Biochemist: A lone tryptophan stands out in this site, on a strand close to the target's N-terminus. The target is a YubB ferredoxin-like domain-containing protein from Bacteroidota, and the design is a 63-residue minibinder.

The target sequence is: MANWCNNIVIFTGEPRKLEEMEQMFQAMASREKETGRGQLPPFIQSDDGYLFDIYLEEGTFYYDTRWVPNTEILVQTADHFKAGFMHMYSEFAMGIFGEANYGQGILTDSRLDYEDFSRFEYDESGVYLFEGQSYETDMEILELLLERKKTGPDSPRGLTR

The starting binder is: MWYLIARYRFNLMNSPEFIERHVKGLKKFVAKFPEYEGEFEVYKDKEGNTRIYVRVRDRKEGQ

Co-folded model of the target and the binder:
Amino acid sequence: MANWCNNIVIFTGEPRKLEEMEQMFQAMASREKETGRGQLPPFIQSDDGYLFDIYLEEGTFYYDTRWVPNTEILVQTADHFKAGFMHMYSEFAMGIFGEANYGQGILTDSRLDYEDFSRFEYDESGVYLFEGQSYETDMEILELLLERKKTGPDSPRGLTR
Amino acid sequence: MWYLIARYRFNLMNSPEFIERHVKGLKKFVAKFPEYEGEFEVYKDKEGNTRIYVRVRDRKEGQ
Repeated sequence: MANWCNNIVIFTGEPRKLEEMEQMFQAMASREKETGRGQLPPFIQSDDGYLFDIYLEEGTFYYDTRWVPNTEILVQTADHFKAGFMHMYSEFAMGIFGEANYGQGILTDSRLDYEDFSRFEYDESGVYLFEGQSYETDMEILELLLERKKTGPDSPRGLTR
Repeated sequence: MWYLIARYRFNLMNSPEFIERHVKGLKKFVAKFPEYEGEFEVYKDKEGNTRIYVRVRDRKEGQ
């Protein structure tokens, strides 16, 4: 039994390369439907990071992975097509919520941990409570916390050694 | 035109109570935006996972 991590990816790059990438993902989705097995891009050799339930809509790619996000697979894919990406991923049972951005050989991966998930609570009245305010979804709070990590203290350029 | 904005696959590691809260929250969130119409598809797949698809469209397009 595995938890399913949700993955949402938007690739950026040359239109022709993006079209080739879309065709590859559509072929992977067809093979998954035919075989019932997780897929990898054909040029990637890995024991992990298989994509399941692959779906493409309006340039946005959706798929599931077992347990954890497969950002390393996406980097290899992006490099193959000379593309960049924004990768959003979540698995709520294990406290996984994050965003990775890749371009020009640089990967940033900002993610919450289980402790962040404990910073808010569900109220019996049907709302989530965080820092004295009410929210309709946990997603709103998680995105706020993630944005704080992305724009929080000292950037990766760090002036302190 | 309907746009997918959220998709989930939940299994036994996700309690029924969590799943119910998550869906209710998504419905409340979409309802905050009166210019959009929401469509919520929730079902059990053959492996017992709860599948959730949330789509929206501009309400004017649905008229």

How do they fit together?

Structural biologist: The binder's first strand runs along a target strand, the following loop reaches the target's N-terminus, and the first helix lies across Phe92 and Tyr122 of the target. All the structures and binding effects here are computed rather than measured, so they may be mistaken. Each candidate is compared with the current lead, initially the starting binder.

Biochemist: What does Asn14→Lys do in that binder loop?

Structural biologist: The predicted effect is negative. Asn14 only grazes the target's Glu91 and Ala93, and the lysine candidate has no reliable placement on the target. A nearby acid evidently does not guarantee a gain from adding positive charge.

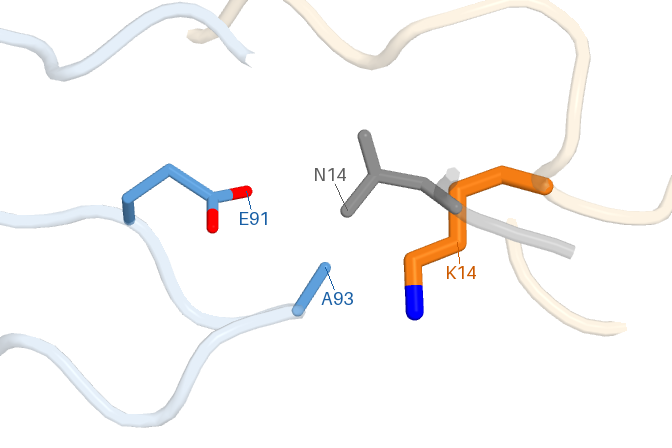
Asn14→Lys near target Glu91 and Ala93, with the old side chain in gray, the new one in orange and target residues in blue. Throughout, dashed lines are the polar contacts of just the one model drawn; the discussion ignores those that don't recur across predictions.

Biochemist: And Arg7→Glu, in the binder's first strand?

Structural biologist: This candidate is expected to be a weaker binder. Arg7 forms salt bridges with target Asp53 and Asp64, hydrogen-bonds to the Asp53 backbone and rests against Tyr62. The variant's position is uncertain, but those aspartates would probably repel a glutamate.

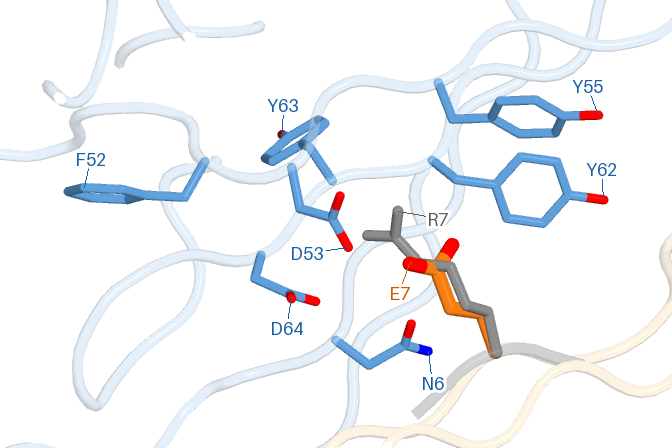
Arg7→Glu, overlaid on the earlier pose, with target residues including Asp53, Tyr62 and Asp64.

Biochemist: What about Lys32→Glu in the first helix?

Structural biologist: The modelled interface deteriorates. Binder Lys32 pairs with target Glu140, and with the charge reversed no convincing complex emerges. The likely reason is that an attraction becomes a repulsion.

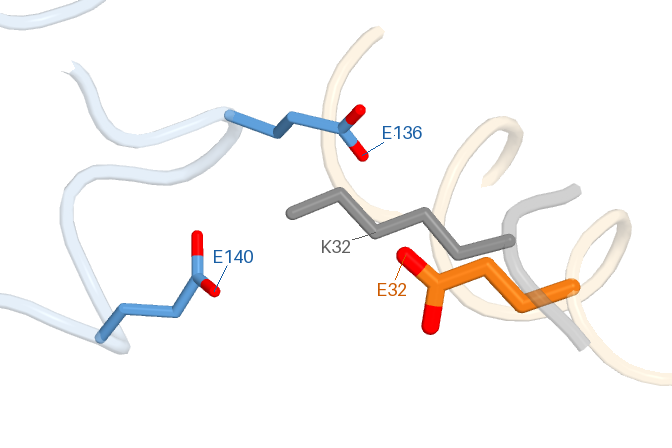
Lys32→Glu beside target Glu136 and Glu140.

Biochemist: How does Tyr53→Lys fare, in the binder's third strand?

Structural biologist: It has a negative predicted effect. The binder's tyrosine only brushes the target's Asp53, and the variant cannot be placed with confidence, so contacts explain little. The ring may help support the binder's own sheet.

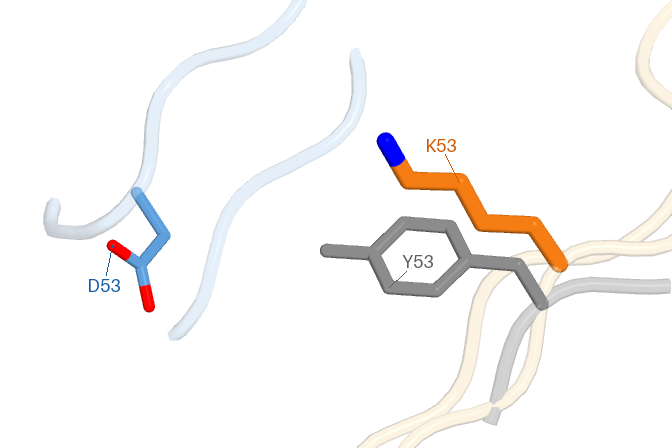
Binder Tyr53→Lys near target Asp53.

Biochemist: Back in the first strand, what follows from Arg9→Val?

Structural biologist: Weaker binding is expected. Arg9 lies against that target tryptophan, Trp4, and makes a salt bridge with Asp64. The valine candidate has no dependable pose. Valine generally suits strands, but it presumably lacks the reach and charge for this spot.

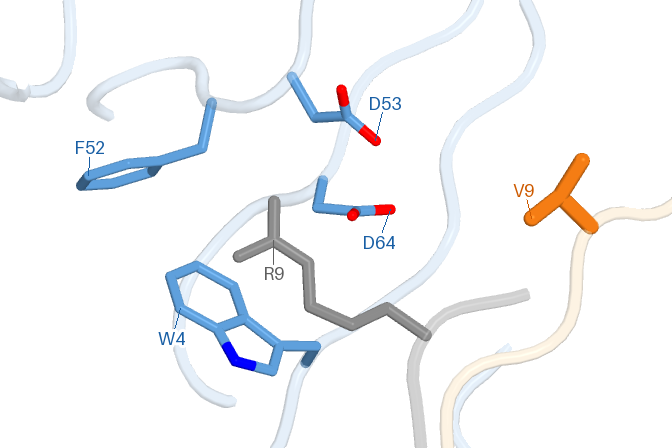
Arg9→Val, superimposed on the earlier pose, with target Trp4, Phe52, Asp53 and Asp64.

Biochemist: What happens with Arg7→Leu on the same strand?

Structural biologist: The interface deteriorates in the model, and the binding geometry becomes uncertain. Leucine could in principle cover target Tyr62, but it cannot reproduce arginine's bonds to Asp53 and Asp64. That suggests glutamate's problem here goes beyond repulsion.

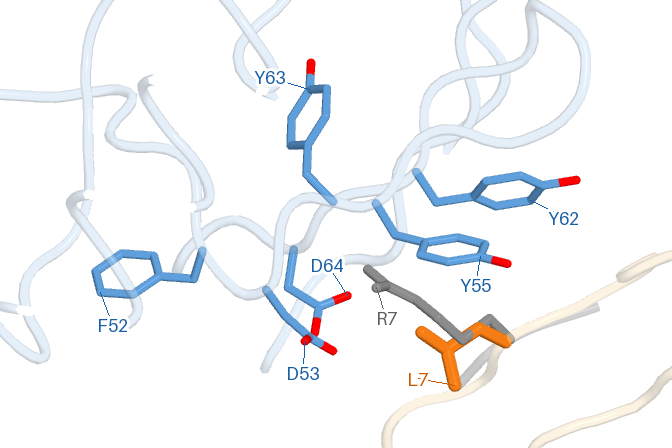
Arg7→Leu, laid onto the earlier pose, with target residues including Asp53, Tyr62 and Asp64.

Biochemist: And Asn11→Arg in the loop?

Structural biologist: The effect is predicted to be negative. Binder Asn11 hydrogen-bonds to the backbone of target Ala2, whereas arginine yields no trustworthy arrangement. It may be too long for a place where a short amide fits.

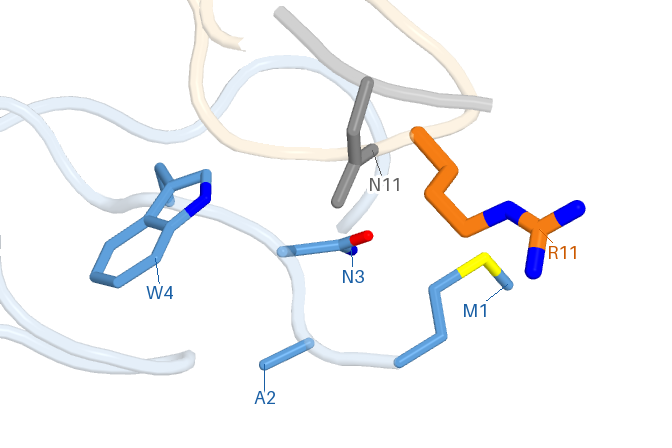
Asn11→Arg, overlaid on the earlier pose, with target Met1, Ala2, Asn3 and Trp4.

Biochemist: What does Ile52→Ala do in the third strand?

Structural biologist: It is expected to give a weaker binder, so the starting design remains the current lead. Ile52 has no persistent contact with the target, yet alanine leaves the complex poorly defined. Perhaps trimming this hydrophobic side chain loosens the binder's own fold.

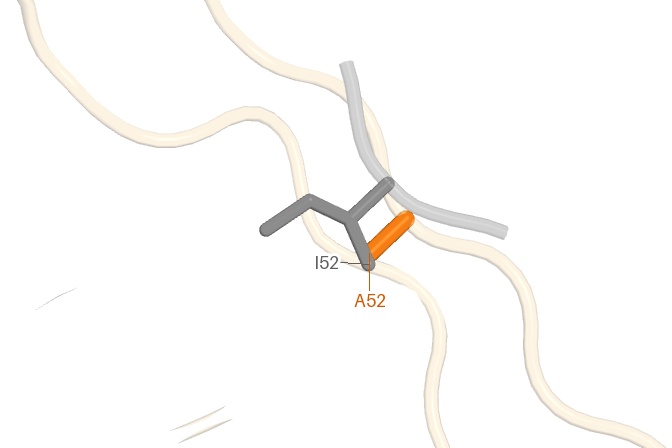
Ile52→Ala, with no target residue close enough to be drawn.

Biochemist: How about Tyr3→Arg, early in the first strand?

Structural biologist: The modelled interface improves greatly, and this candidate becomes the current lead. Tyr3 rests on target Glu58, while arginine only skims Glu57 and Glu58, so direct contacts do not account for so large a gain. Longer-range attraction to these acids is plausible, although no salt bridge appears.

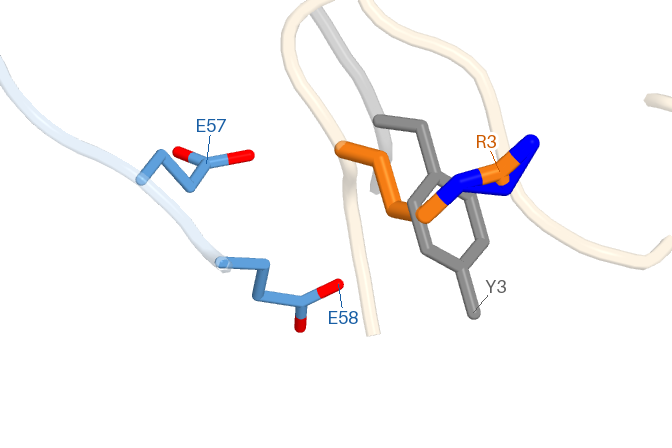
Tyr3→Arg beside target Glu57 and Glu58.

Biochemist: With Arg3 in place, what does Asn14→Ile do in the loop?

Structural biologist: The predicted effect is positive, and Ile14 joins Arg3 in the current lead. Where asparagine hardly meets the target, isoleucine settles against Ala93, a small nonpolar surface that probably suits it. Elsewhere, binder Arg7 gains packing against target Tyr63, as does binder Lys32 against Glu140. Binder Phe10 and Met13 lose their respective contacts with target Phe92 and Asn3.

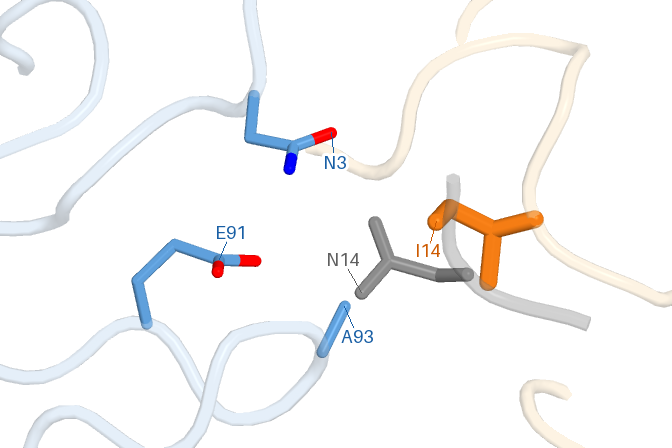
Asn14→Ile with target Asn3, Glu91 and Ala93.

Biochemist: What comes of Arg9→Ile in the first strand?

Structural biologist: A much weaker binder is expected. In the current lead, Arg9 lies on target Trp4 and bridges to both Asp53 and Asp64. Isoleucine gives no credible pose, and as with valine, hydrophobic bulk seems a poor substitute for those charge pairs.

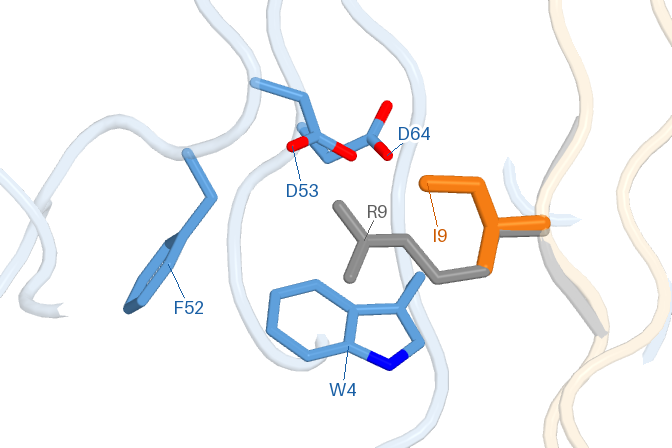
Arg9→Ile, superimposed on the earlier pose, with target Trp4, Phe52, Asp53 and Asp64.

Biochemist: And Ile14→Ala in the loop?

Structural biologist: The modelled interface deteriorates sharply, leaving the binder's placement unresolved. A methyl group may be too small to reach target Ala93 as isoleucine does. That cannot readily explain the whole drop, since asparagine also makes little contact and gives up less.

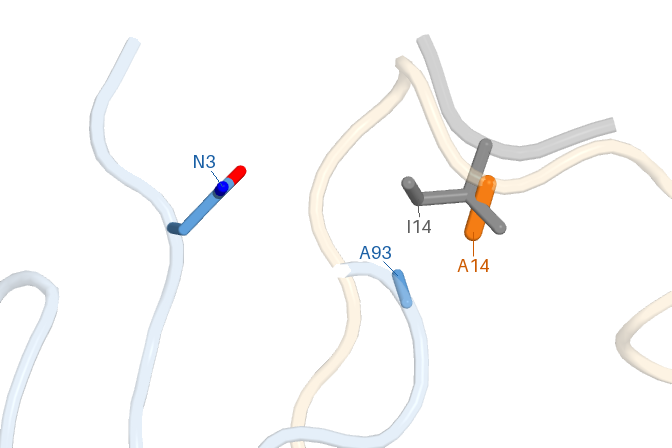
Ile14→Ala near target Asn3 and Ala93.

Biochemist: In the same loop, how does Asn11→Thr compare?

Structural biologist: Its predicted effect is negative. Threonine preserves the packing against target Met1 and the hydrogen bond to Asn3 that Asn11 makes in the current lead, but loses the bond to the Ala2 backbone. Binder Phe10 and His22 pick up contacts with target Phe92 and Met139, while binder Leu12 and Lys32 lose packing against Met1 and Glu140. The missing backbone bond is a plausible cause, though those shifts may contribute.

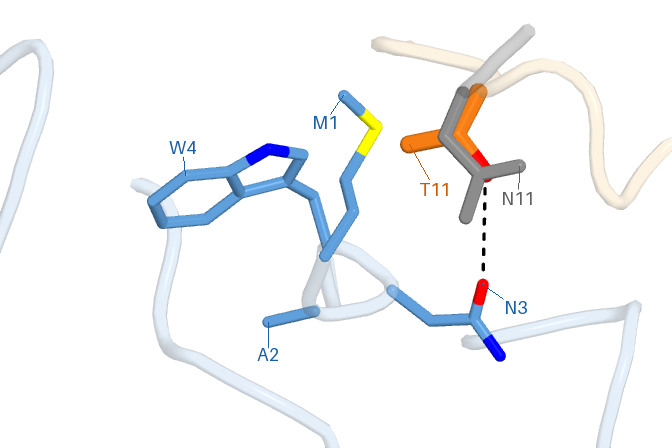
Asn11→Thr with target Met1, Ala2, Asn3 and Trp4.

Biochemist: What about Arg7→Ile in the first strand?

Structural biologist: That candidate is expected to bind far more weakly. Arg7 here contacts target Tyr62 and Tyr63, hydrogen-bonds to the Asp53 backbone and pairs with Asp64. Isoleucine, like leucine and glutamate, produces no well-defined complex, which points to a need for arginine's combination of length, charge and hydrogen-bond donors.

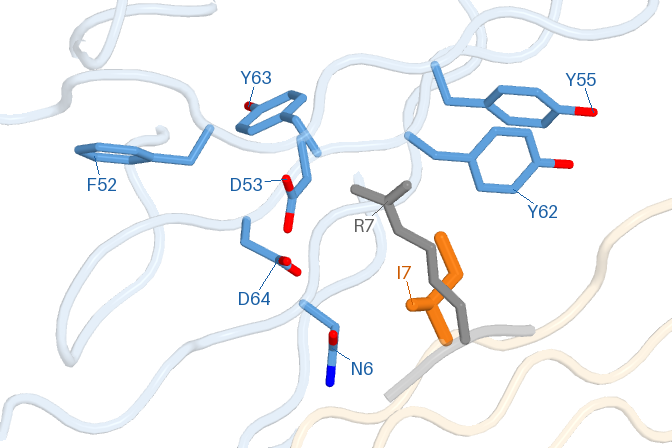
Arg7→Ile among target residues including Asp53, Tyr62, Tyr63 and Asp64.

Biochemist: In the first helix, what does Arg21→Tyr do?

Structural biologist: The predicted effect is strongly negative. Binder Arg21 lies against target Tyr122 and Tyr128, whereas tyrosine keeps only Tyr122. A new contact between binder Lys28 and target Thr137 does not make up the difference. Arginine's flat, charged tip often interacts well with aromatic rings, which may be its advantage.

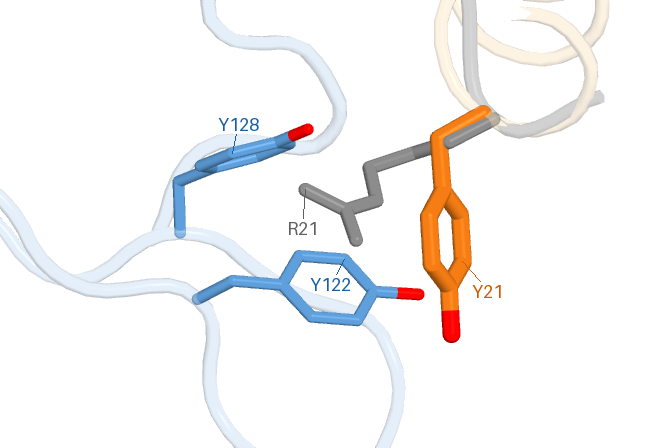
Arg21→Tyr beside target Tyr122 and Tyr128.

Biochemist: And Arg21→Ala?

Structural biologist: Here the modelled interface deteriorates severely. Alanine still touches target Tyr122 but misses Tyr128, and binder Met13 loses contact with target Met1. A large and a small replacement both give up Tyr128, suggesting that engaging both rings matters.

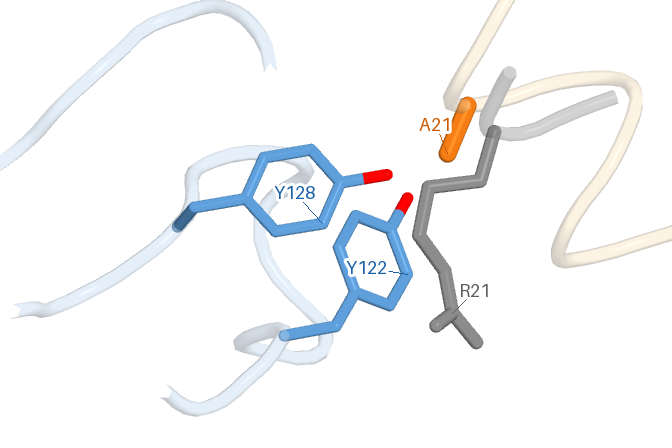
Arg21→Ala beside target Tyr122 and Tyr128.

Biochemist: How does Arg9→Asn fare in the first strand?

Structural biologist: It is expected to be a far weaker binder. Asparagine stays against target Trp4 and hydrogen-bonds to Asp64, but the salt bridges to Asp53 and Asp64 are gone. Taken with valine and isoleucine, this implies that the position needs positive charge, long reach or both.

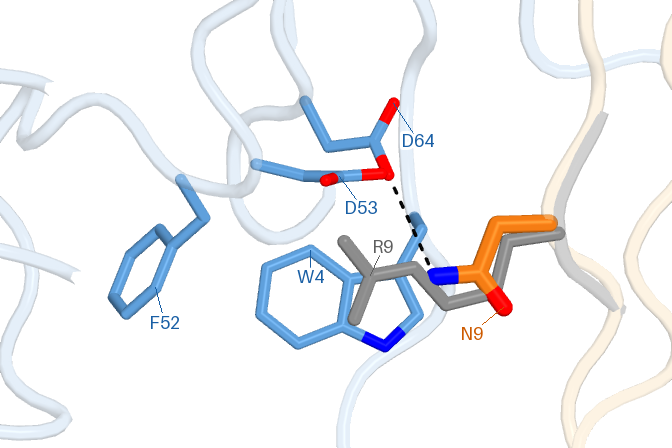
Arg9→Asn with target Trp4, Phe52, Asp53 and Asp64.

Biochemist: What happens with Leu12→Pro in the loop?

Structural biologist: The modelled interface improves, and this candidate becomes the current lead. Both leucine and proline sit against target Met1, so that contact does not explain the gain. Proline restricts the backbone and may hold the loop in a shape suited to the target's N-terminus.

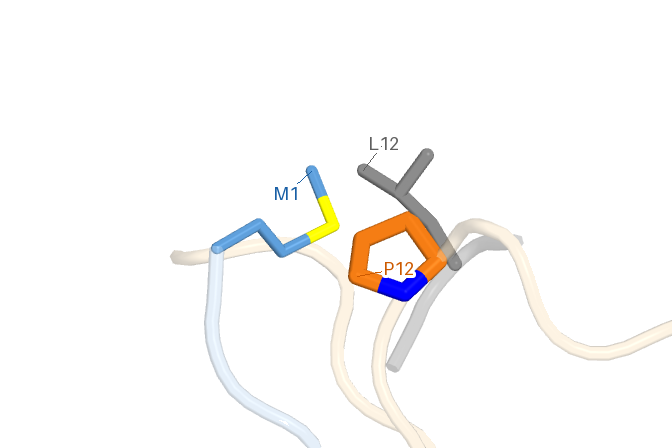
Leu12→Pro next to target Met1.

Biochemist: Which candidate ranks best overall?

Structural biologist: The one carrying Tyr3→Arg, Leu12→Pro and Asn14→Ile. Its interface is predicted with confidence, and it is expected to be a much stronger binder than the starting design.

Its sequence is: MWRLIARYRFNPMISPEFIERHVKGLKKFVAKFPEYEGEFEVYKDKEGNTRIYVRVRDRKEGQ

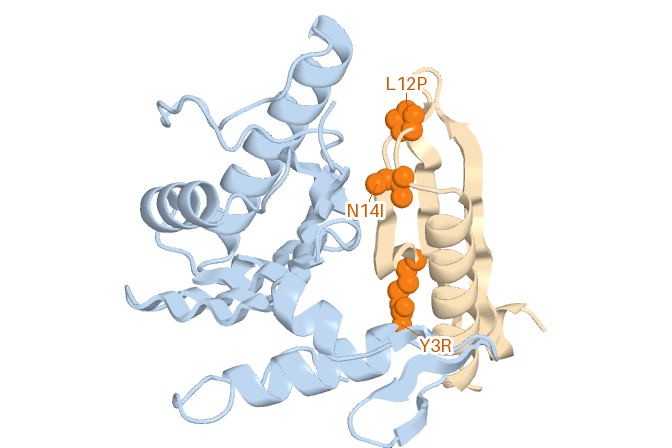
The whole final complex, with the target in pale blue, the binder in pale orange and the side chains of binder Arg3, Pro12 and Ile14 as orange spheres.

Biochemist: So what does this target want from a binder?

Structural biologist: The predictions favor long, positively charged side chains against its acidic and aromatic surface. Binder Arg7 and Arg9 engage target Asp53 and Asp64 while lying against Tyr62 and Trp4, respectively. On the binder's helix, Arg21 spans target Tyr122 and Tyr128, and Lys32 pairs with target Glu136 and Glu140. Arginine is also favored over tyrosine at binder position 3, despite making little direct contact.

In the binder's loop, they favor Asn11 for hydrogen bonding to the target's N-terminus, proline at 12 and isoleucine at 14, although Ile14 shows no steady target contact in the final model. Binder Leu4 makes backbone hydrogen bonds with target Glu57 and Tyr62, binder Phe18 and His22 cover target Phe92, binder Phe29 meets target Met139 and Glu143, and binder Arg51 pairs with target Asp53. No candidate tests alternatives at those positions.

The predictions argue against acids at binder positions 7 and 32, aliphatic replacements at 7 and 9, asparagine at 9, and tyrosine or alanine at 21. They also disfavor arginine or threonine at 11 and lysine or alanine at 14. They favor keeping binder Ile52 and Tyr53, which have little contact with the target but may support the fold that presents the interface.